User: The target is the DUF4303 domain-containing protein from Streptomyces.

Target sequence: MGIHEAADDVLRRCASASFSEAADLYVALSLGRLYWPETRLVNGAVFLALNPGDAEEIERRVAAWNESGAMTWSQFVDSFNAFDIRYLFAQWPGYPEALEEAEMFLAQLLLEAWTAKLRSDFPDRAFSVELDDDIESDGPRILVRQTRIGQ

Starting minibinder sequence: RRRELPFGPETTQTEHNILPGQLQILREKVRAFKREHGLPVELDDEEFARNPELREFVRRQLELNSAVFEGLFGKPLPPAFFDRALEVVRR

The two are predicted to dock like this:
């Protein structure tokens, strides 16, 4: 209900082209992978693979994991699945006002999309997908937590 | 024009994902240290500077954070991580 109104407000104020004028095939496919990501079950934990090749890289990094360091397995998994929304717009040359509204719109969309994707791929597991701003000056991050990670 | 990222432009997306988690763990460990040593949760810069045991604890935790990051990515923690860490451990 409110999701299209928020998007329309941002697009009108950003003077952005309509979808048909703004579309780029590679951008569209990349955003598809962001909003409906490949998931991979590795060593009992679910990881989000956002880019081509990420699933293989996740497996390699898990093989290199060493719990003798500063993080537990659970903390490592949660940290790996976190996503800083500001990273999406690191290269954006546009107006700062448009960025703030776009970040909040996309954060809400990602929360809903990732929740649905995880439920779809792993209906027998419980996940929490939340917006986190504990480091308030850094902008929003999306956190994915899961309750069964190595059994 | 590029937007300033929390850990600098040299940080990859995957590195960006892990660094906030390391900061949160550091915050929790430092808060536990503060409780064990009767220190207030919030400290200003001068109060932090006056506590050599807290500074040493933080330094050792940062060494552990560095070891994890270097083990995963083969490179040192970005300098911005340390700036963020000092902010986080005061609060």
């Amino acid at each position: 209900m409110g999701i299209h109104e928020a998007a329309d407000d941002v697009l009108r104020r950003c003077a952005s082209a309509s979808f048909s004028e703004a579309a780029d095939l590679y951008v569209a496919l990349s955003l598809g992978r962001l909003y409906w990501p490949e998931t991979r079950l590795v060593n009992g934990a679910v990881f989000l693979a956002l880019n081509p090749g990420d699933a293989e890289e996740i497996e390699r990094r898990v093989a290199a994991w060493n719990e003798s360091g500063a993080m537990t397995w659970s903390q490592f998994v949660d940290s790996f699945n976190a996503f800083d929304i500001r990273y999406l717009f690191a290269q954006w040359p546009g107006y700062p006002e448009a960025l703030e509204e776009a970040e909040m719109f996309l954060a809400q969309l990602l929360l809903e999309a990732w929740t649905a994707k995880l439920r779809s791929d792993f209906p027998d597991r419980a996940f929490s997908v939340e917006l986190d701003d504990d480091i308030e000056s850094d902008g929003p991050r999306i956190l994915v937590r899961q309750t069964r990670i190595g059994q | 024009r590029r937007r300033e990222l929390p850990f600098g432009p040299e940080t990859t997306q995957t590195e960006h994902n892990i660094l906030p988690g390391q900061l949160q763990i550091l915050r929790e460990k430092v808060r536990a240290f503060k409780r064990e040593h009767g220190l207030p949760v919030e400290l200003d810069d001068e109060e932090f500077a006056r506590n050599p045991e807290l500074r040493e604890f933080v330094r050792r935790q940062l060494e552990l954070n560095s070891a994890v990051f270097e083990g995963l990515f083969g490179k040192p923690l970005p300098p911005a991580f340390f700036d963020r860490a000092l902010e986080v451990v005061r609060r």

Model: None of these binders has been made or tested, so every structure and binding effect here is a prediction.

User: Would replacing the binder's glutamine 13 with isoleucine and arginine 84 with tyrosine disrupt binding?

Model: Yes, predicted binding suffers. Both replacements trade polarity for a more hydrophobic side chain, in helices 1 and 4 respectively. Neither design settles into a reliable position on the target, so contacts cannot explain the decline. The starting design remains the parent sequence.

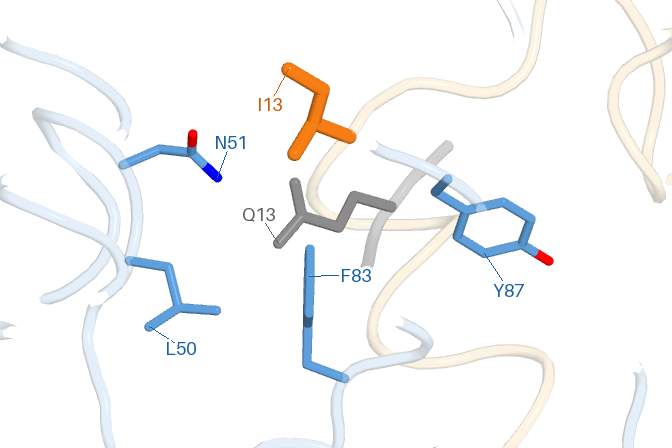
Glutamine 13 to isoleucine near target Phe83 and Tyr87, with the old side chain gray, the new one orange and target residues blue. The close-ups each come from a single predicted structure, whose polar contacts are dashed; some don't hold up in repeat predictions, and the text doesn't count them.

User: Is the asparagine 17 to tryptophan candidate worse at binding than the parent sequence?

Model: Yes, it is predicted to be worse. A large aromatic ring replaces a small amide in helix 1, but the binder's placement stays uncertain, leaving no contacts to interpret.

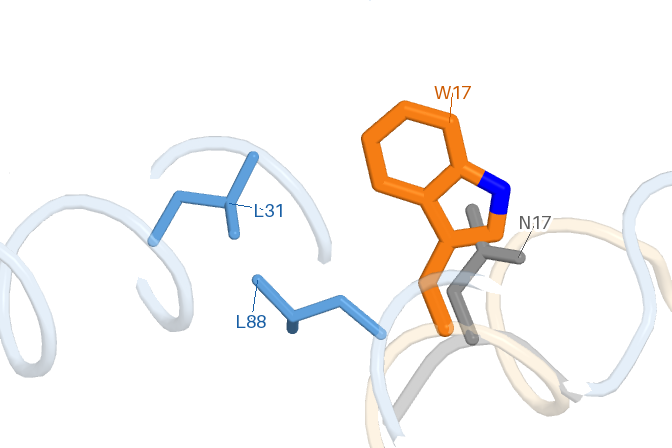
Asparagine 17 to tryptophan near target Leu31 and Leu88, with the old binder overlaid on the new pose.

User: Is asparagine 17 to leucine, together with isoleucine 18 to threonine, an improvement?

Model: No, it's a predicted step backward. The pair swaps the polar and hydrophobic character of neighboring helix 1 positions. There is still no dependable binding arrangement, and neither replacement can be singled out.

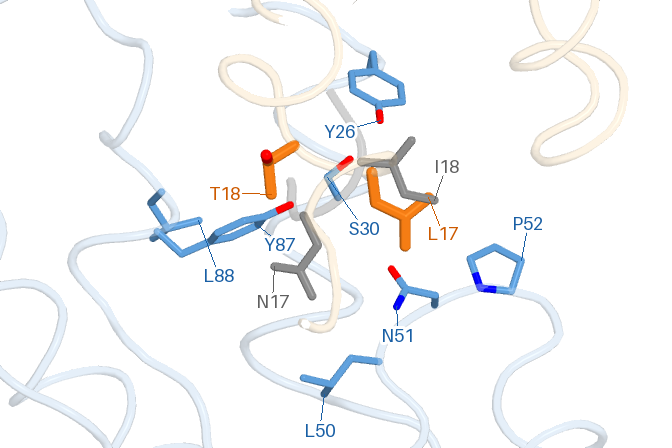
Asparagine 17 to leucine and isoleucine 18 to threonine near target Leu50, Tyr87 and Leu88, with the old binder overlaid on the new pose.

User: Is binding better after leucine 23 to phenylalanine, or not?

Model: Not better; it is computed to be worse. This helix 1 side chain grows and becomes aromatic, yet the complex remains too uncertain to show why that hurts.

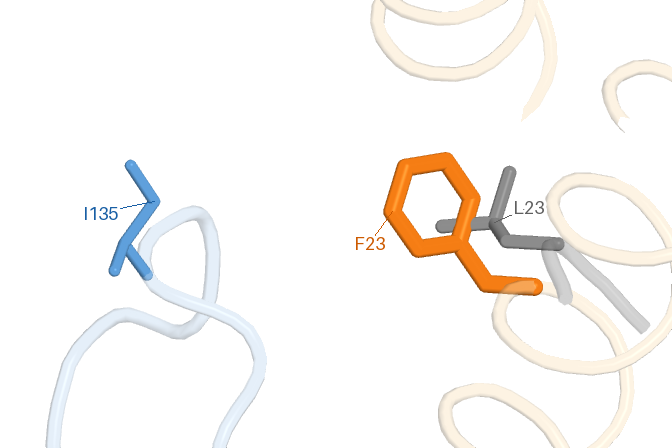
Leucine 23 to phenylalanine near target Ile135.

User: Is this a worse binder after threonine 14 to isoleucine?

Model: No, it is predicted to bind better, and a well-defined complex appears. Ile14, in helix 1, rests against the target's Asp54, Glu57 and Phe80. Exchanging a hydroxyl for more hydrocarbon probably suits the Phe80 ring and the carbon portions of the acidic side chains. This candidate becomes the parent sequence.

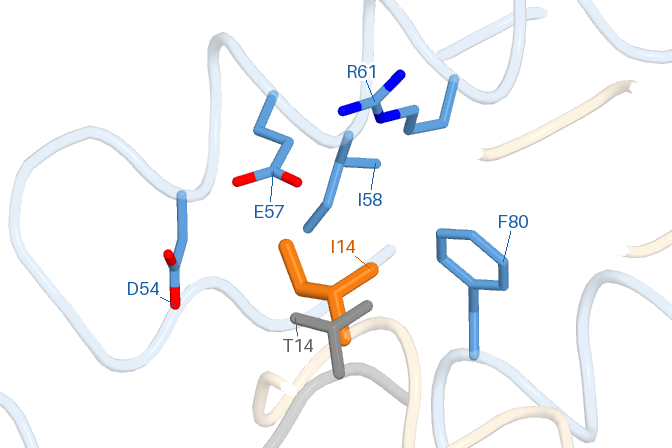
Threonine 14 to isoleucine among target Asp54, Glu57, Ile58, Arg61 and Phe80.

User: True or false: leucine 5 to histidine with leucine 72 to arginine would boost affinity.

Model: False; predicted affinity drops sharply, and the defined binding arrangement disappears. In the parent sequence, the loop residue Leu5 leans on target Tyr87, while Leu72 in helix 3 touches target Phe76 and hydrogen-bonds through its backbone to target Arg61. Both replacements make a hydrophobic contact polar, and Arg72 may also repel Arg61. Either could be responsible.

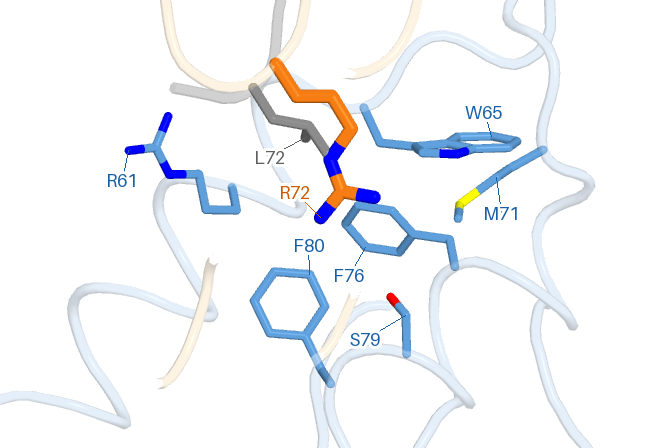
Leucine 72 to arginine near target Arg61, Trp65 and Phe76.

User: Would isoleucine 18 to glutamine with lysine 29 to arginine disrupt binding?

Model: Yes, severely in the prediction, with no reliable placement left. In the parent's helix 1, Ile18 nestles among the target's Met71, Phe76, Ser79 and Phe80, and Lys29 hydrogen-bonds to the backbone of target Gly69. Arginine keeps the charge, so an amide in that largely hydrophobic patch is the likelier problem, though the two are not separated.

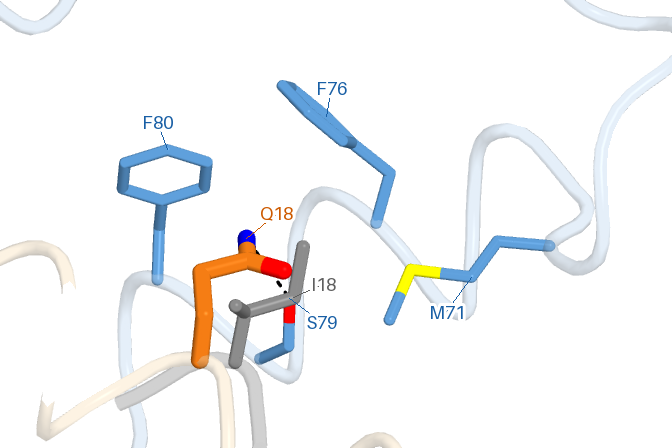
Isoleucine 18 to glutamine near target Met71, Phe76, Ser79 and Phe80.

User: Is the histidine 16 to leucine candidate worse than the parent sequence?

Model: Yes, its modelled binding is worse. His16, in helix 1, touches target Asp84 and Tyr87; leucine keeps only Tyr87. The binder's Leu5, Thr11 and Gln13 also lose hold of that tyrosine, although Pro6 reaches it and binder Arg91 pairs with target Glu136. A polar ring seems to suit the acidic neighbor better.

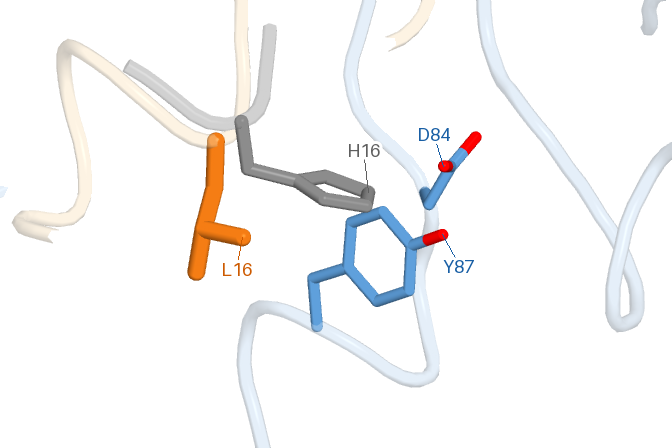
Histidine 16 to leucine beside target Asp84 and Tyr87.

User: Is arginine 2 to lysine with leucine 64 to phenylalanine an improvement?

Model: No, the prediction is a step backward. Arg2, in the N-terminal loop, touches and hydrogen-bonds to target Gln91, whereas the shorter lysine finds no lasting partner. In helix 3, Phe64 meets target Ala70 just as leucine does. Binder Pro6 and Gln24 pick up target Tyr87 and Asp134. The lost hydrogen bond may matter, but so may the added bulk.

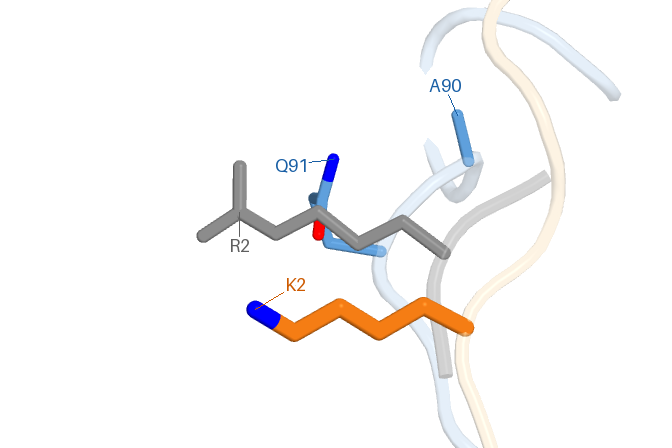
Arginine 2 to lysine near target Ala90 and Gln91.

User: Is binding better after glutamine 13 to proline, or not?

Model: Not better; it is expected to weaken. Either residue lies against target Tyr87, but with proline the binder's Asn17 loses target Phe80, while a more distant salt bridge forms between binder Arg91 and target Glu136. Proline's rigid backbone may shift the beginning of helix 1.

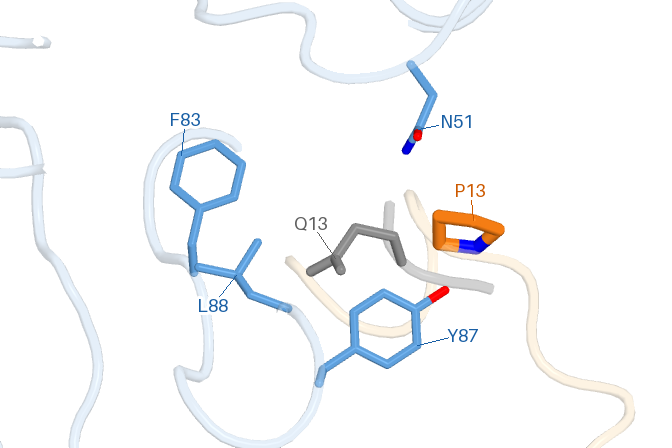
Glutamine 13 to proline near target Phe83, Tyr87 and Leu88.

User: Is this a worse binder after isoleucine 14 to phenylalanine and glutamine 61 to glutamate?

Model: No, it is predicted to bind much better. Phe14 keeps isoleucine's contacts with target Asp54, Glu57 and Phe80 and also reaches Ile58. Elsewhere, binder Gln13, Arg27 and Phe73 gain target Phe83, Glu136 and Phe80, respectively. Position 61, in helix 3, has no lasting target contact either way. Fuller filling of the site by the ring is a plausible cause, but this candidate cannot apportion the credit. Both replacements enter the parent sequence.

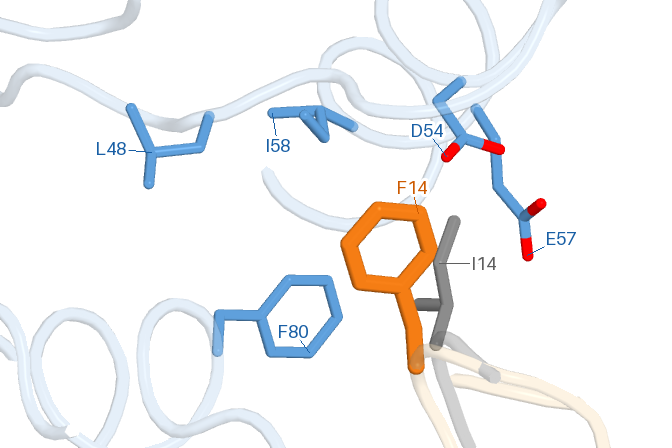
Isoleucine 14 to phenylalanine among target Leu48, Asp54, Glu57, Ile58 and Phe80.

User: True or false: glutamate 47 to alanine would boost affinity.

Model: False; computed affinity stays about level. Neither residue at this helix 2 position engages the target, which probably explains why losing the charge matters little. The parent sequence keeps glutamate.

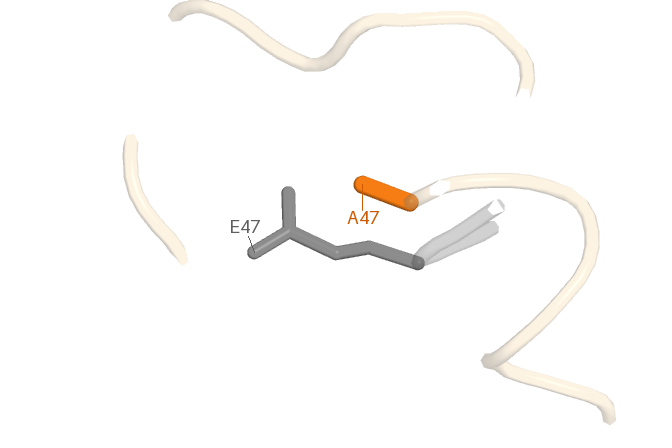
Glutamate 47 to alanine, with no target residue near enough to draw.

User: Would arginine 1 to lysine disrupt binding?

Model: No, predicted binding looks essentially undisturbed. Arg1, at the tip of the loop, only grazes target Pro93, Gly94 and Tyr95. Lysine holds no steady contact, but there seems little to lose. The parent sequence is unchanged.

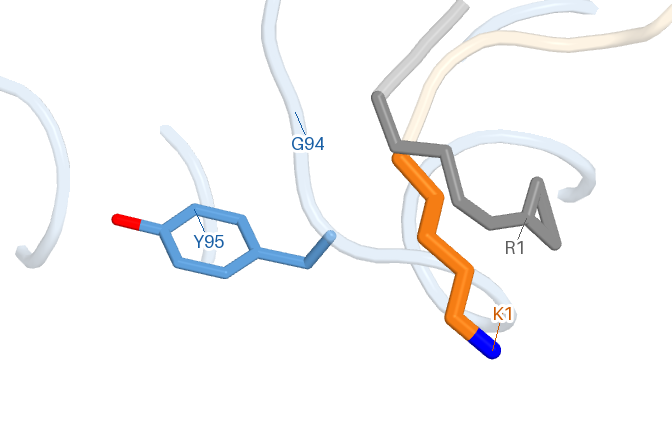
Arginine 1 to lysine near target Gly94 and Tyr95.

User: Is the candidate with phenylalanine 14 to arginine and asparagine 65 to leucine worse at binding?

Model: Yes, much worse in the prediction. Arg14 forms a salt bridge with target Asp54 and still touches Glu57, Ile58 and Phe80. However, binder Gln13, Ile18 and Arg27 lose target Phe83, Phe80 and Glu136, even as Asn17 gains a hydrogen bond to the backbone of target Ala82. Position 65, in helix 3, only brushes target Ala70 in either form. That suggests, without proving, that a charge is a poor substitute for the ring despite the acidic neighbors.

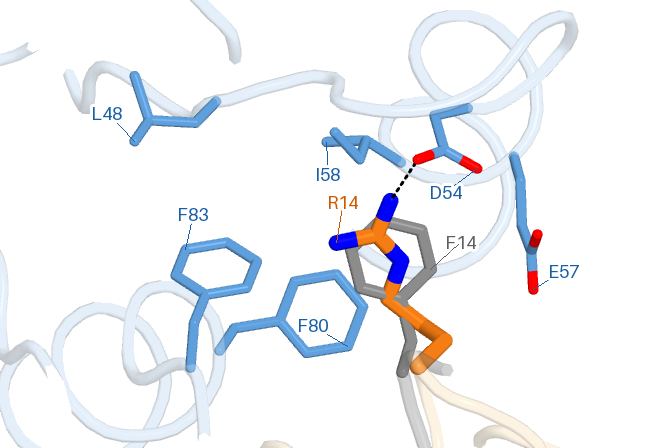
Phenylalanine 14 to arginine among target Asp54, Glu57, Ile58 and Phe80.

User: Is proline 20 to glutamate an improvement over the parent sequence?

Model: Yes, a predicted improvement, though the local contacts don't explain it. Pro20 touches target Arg141; glutamate gives that up and sits near the like-charged target Asp84. Removing proline may let helix 1 settle differently: binder Thr12 gains a backbone hydrogen bond to target Tyr87, and Asn17 bonds to the backbone of target Ala82. Meanwhile, binder Ile18 loses target Met71 and Ser79, and binder Phe73 loses target Phe80. Glu20 joins the parent sequence.

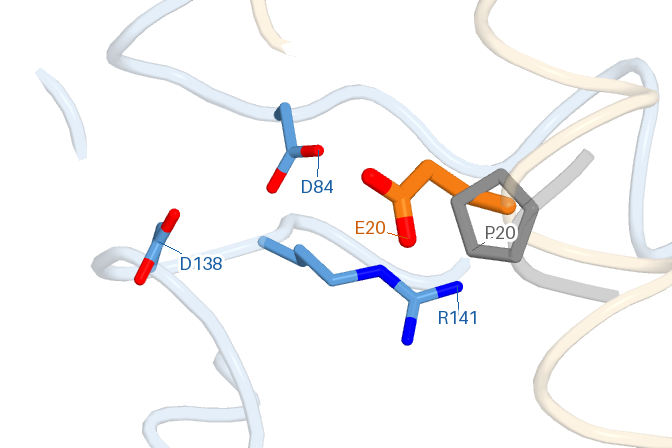
Proline 20 to glutamate near target Asp84, Asp138 and Arg141.

User: Is binding better after arginine 3 to lysine and isoleucine 18 to aspartate, or not?

Model: Not better; predicted binding is far worse, and the binder's placement becomes uncertain. The parent's loop residue Arg3 forms a salt bridge with target Glu103 and lies along target Arg86 despite their shared charge. Ile18 rests on target Phe76 and Phe80. Pressing a carboxylate against those rings is probably the greater cost, in keeping with the glutamine candidate, although lysine may contribute.

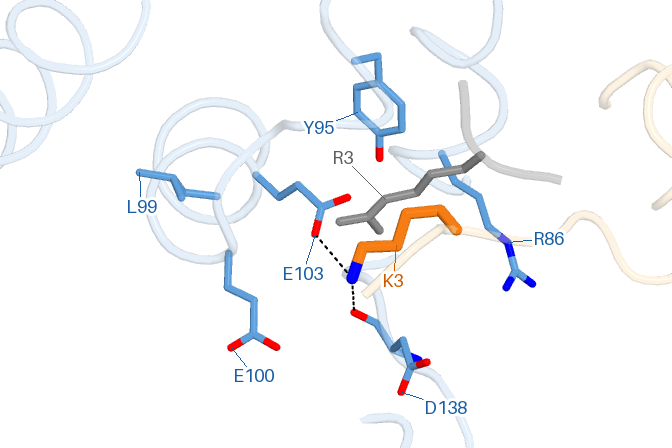
Arginine 3 to lysine near target Arg86 and Glu103.

User: Is this a worse binder after leucine 5 to isoleucine and isoleucine 25 to tryptophan?

Model: Yes, it is modelled to bind much worse. Ile5 keeps leucine's contacts with target Tyr87 and Ala90. In helix 1, Trp25 keeps target Met71 and Gln75 and adds a hydrogen bond to Ser79. Yet binder Thr11 and Thr12 lose their backbone hydrogen bonds to target Tyr87, and new contacts from binder Pro6 and Arg91 apparently don't compensate. Either the bulky ring or the different branching at position 5 could displace the loop.

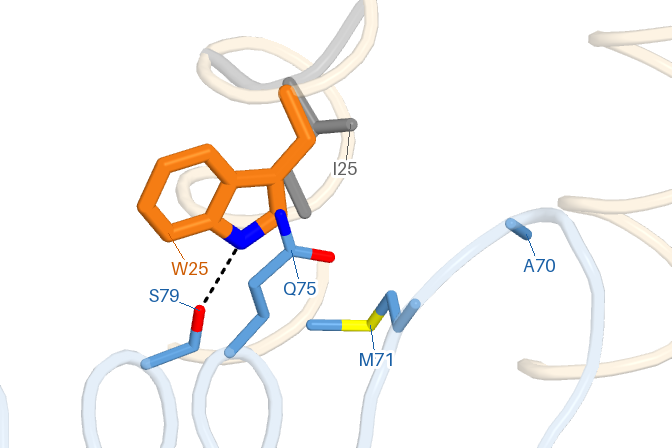
Isoleucine 25 to tryptophan near target Met71, Gln75 and Ser79.

User: True or false: phenylalanine 14 to valine would boost affinity.

Model: False; predicted affinity goes down. Valine retains target Phe80 but no longer reaches Asp54, Glu57 or Ile58, and binder Thr12 loses its bond to target Tyr87. Binder Arg2, Asn17 and Ile18 gain contacts, seemingly without making up the difference. Because this replacement stands alone, it supports the idea that the site needs size as well as hydrophobicity.

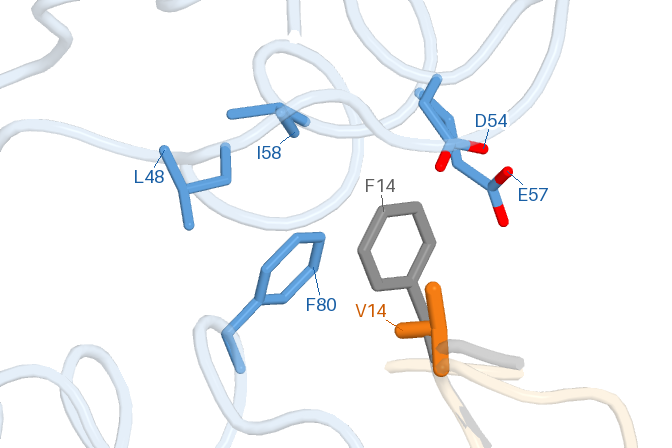
Phenylalanine 14 to valine among target Asp54, Glu57, Ile58 and Phe80.

User: Which design is best overall?

Model: The one carrying threonine 14 to phenylalanine, proline 20 to glutamate and glutamine 61 to glutamate. It is predicted to bind far better than the starting design, with a well-defined interface.

Its sequence: RRRELPFGPETTQFEHNILEGQLQILREKVRAFKREHGLPVELDDEEFARNPELREFVRRELELNSAVFEGLFGKPLPPAFFDRALEVVRR

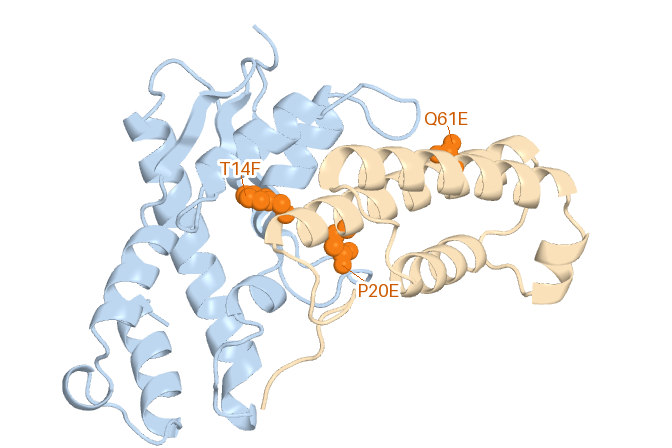
The whole final complex, with the target pale blue, the binder pale orange and side chains that differ from the start as orange spheres.

User: What does this target want from a binder?

Model: The predictions favor hydrophobic side chains around the target's Phe76 and Phe80. The clearest case is binder position 14, where a large aromatic ring spans target Phe80, Ile58, Asp54 and Glu57. Binder Ile18 and Leu72 cover target Phe76, and Ile25 meets target Met71 and Gln75, although the evidence for these comes from paired replacements.

Around target Tyr87, they favor leucine at binder position 5, the backbone hydrogen bonds of Thr11 and Thr12, glutamine at 13, and a histidine at 16 that can bond to target Asp84. The binder's Asn17 offers a small amide to the backbone of target Phe80 and Ala82. At the edges, binder Arg3 pairs with target Glu103, and Arg27 and Arg31 with target Glu136. Glutamate is preferred to proline at 20, possibly for backbone reasons, while positions 1 and 47 appear tolerant.

The predictions disfavor a small side chain at 14, proline at 13 and leucine at 16. Less certainly, they argue against charge at 14, polarity at 5, 18 or 72, and extra bulk at 25. Above all, they favor preserving the fit around target Phe80 and Tyr87 over adding an isolated salt bridge or hydrogen bond.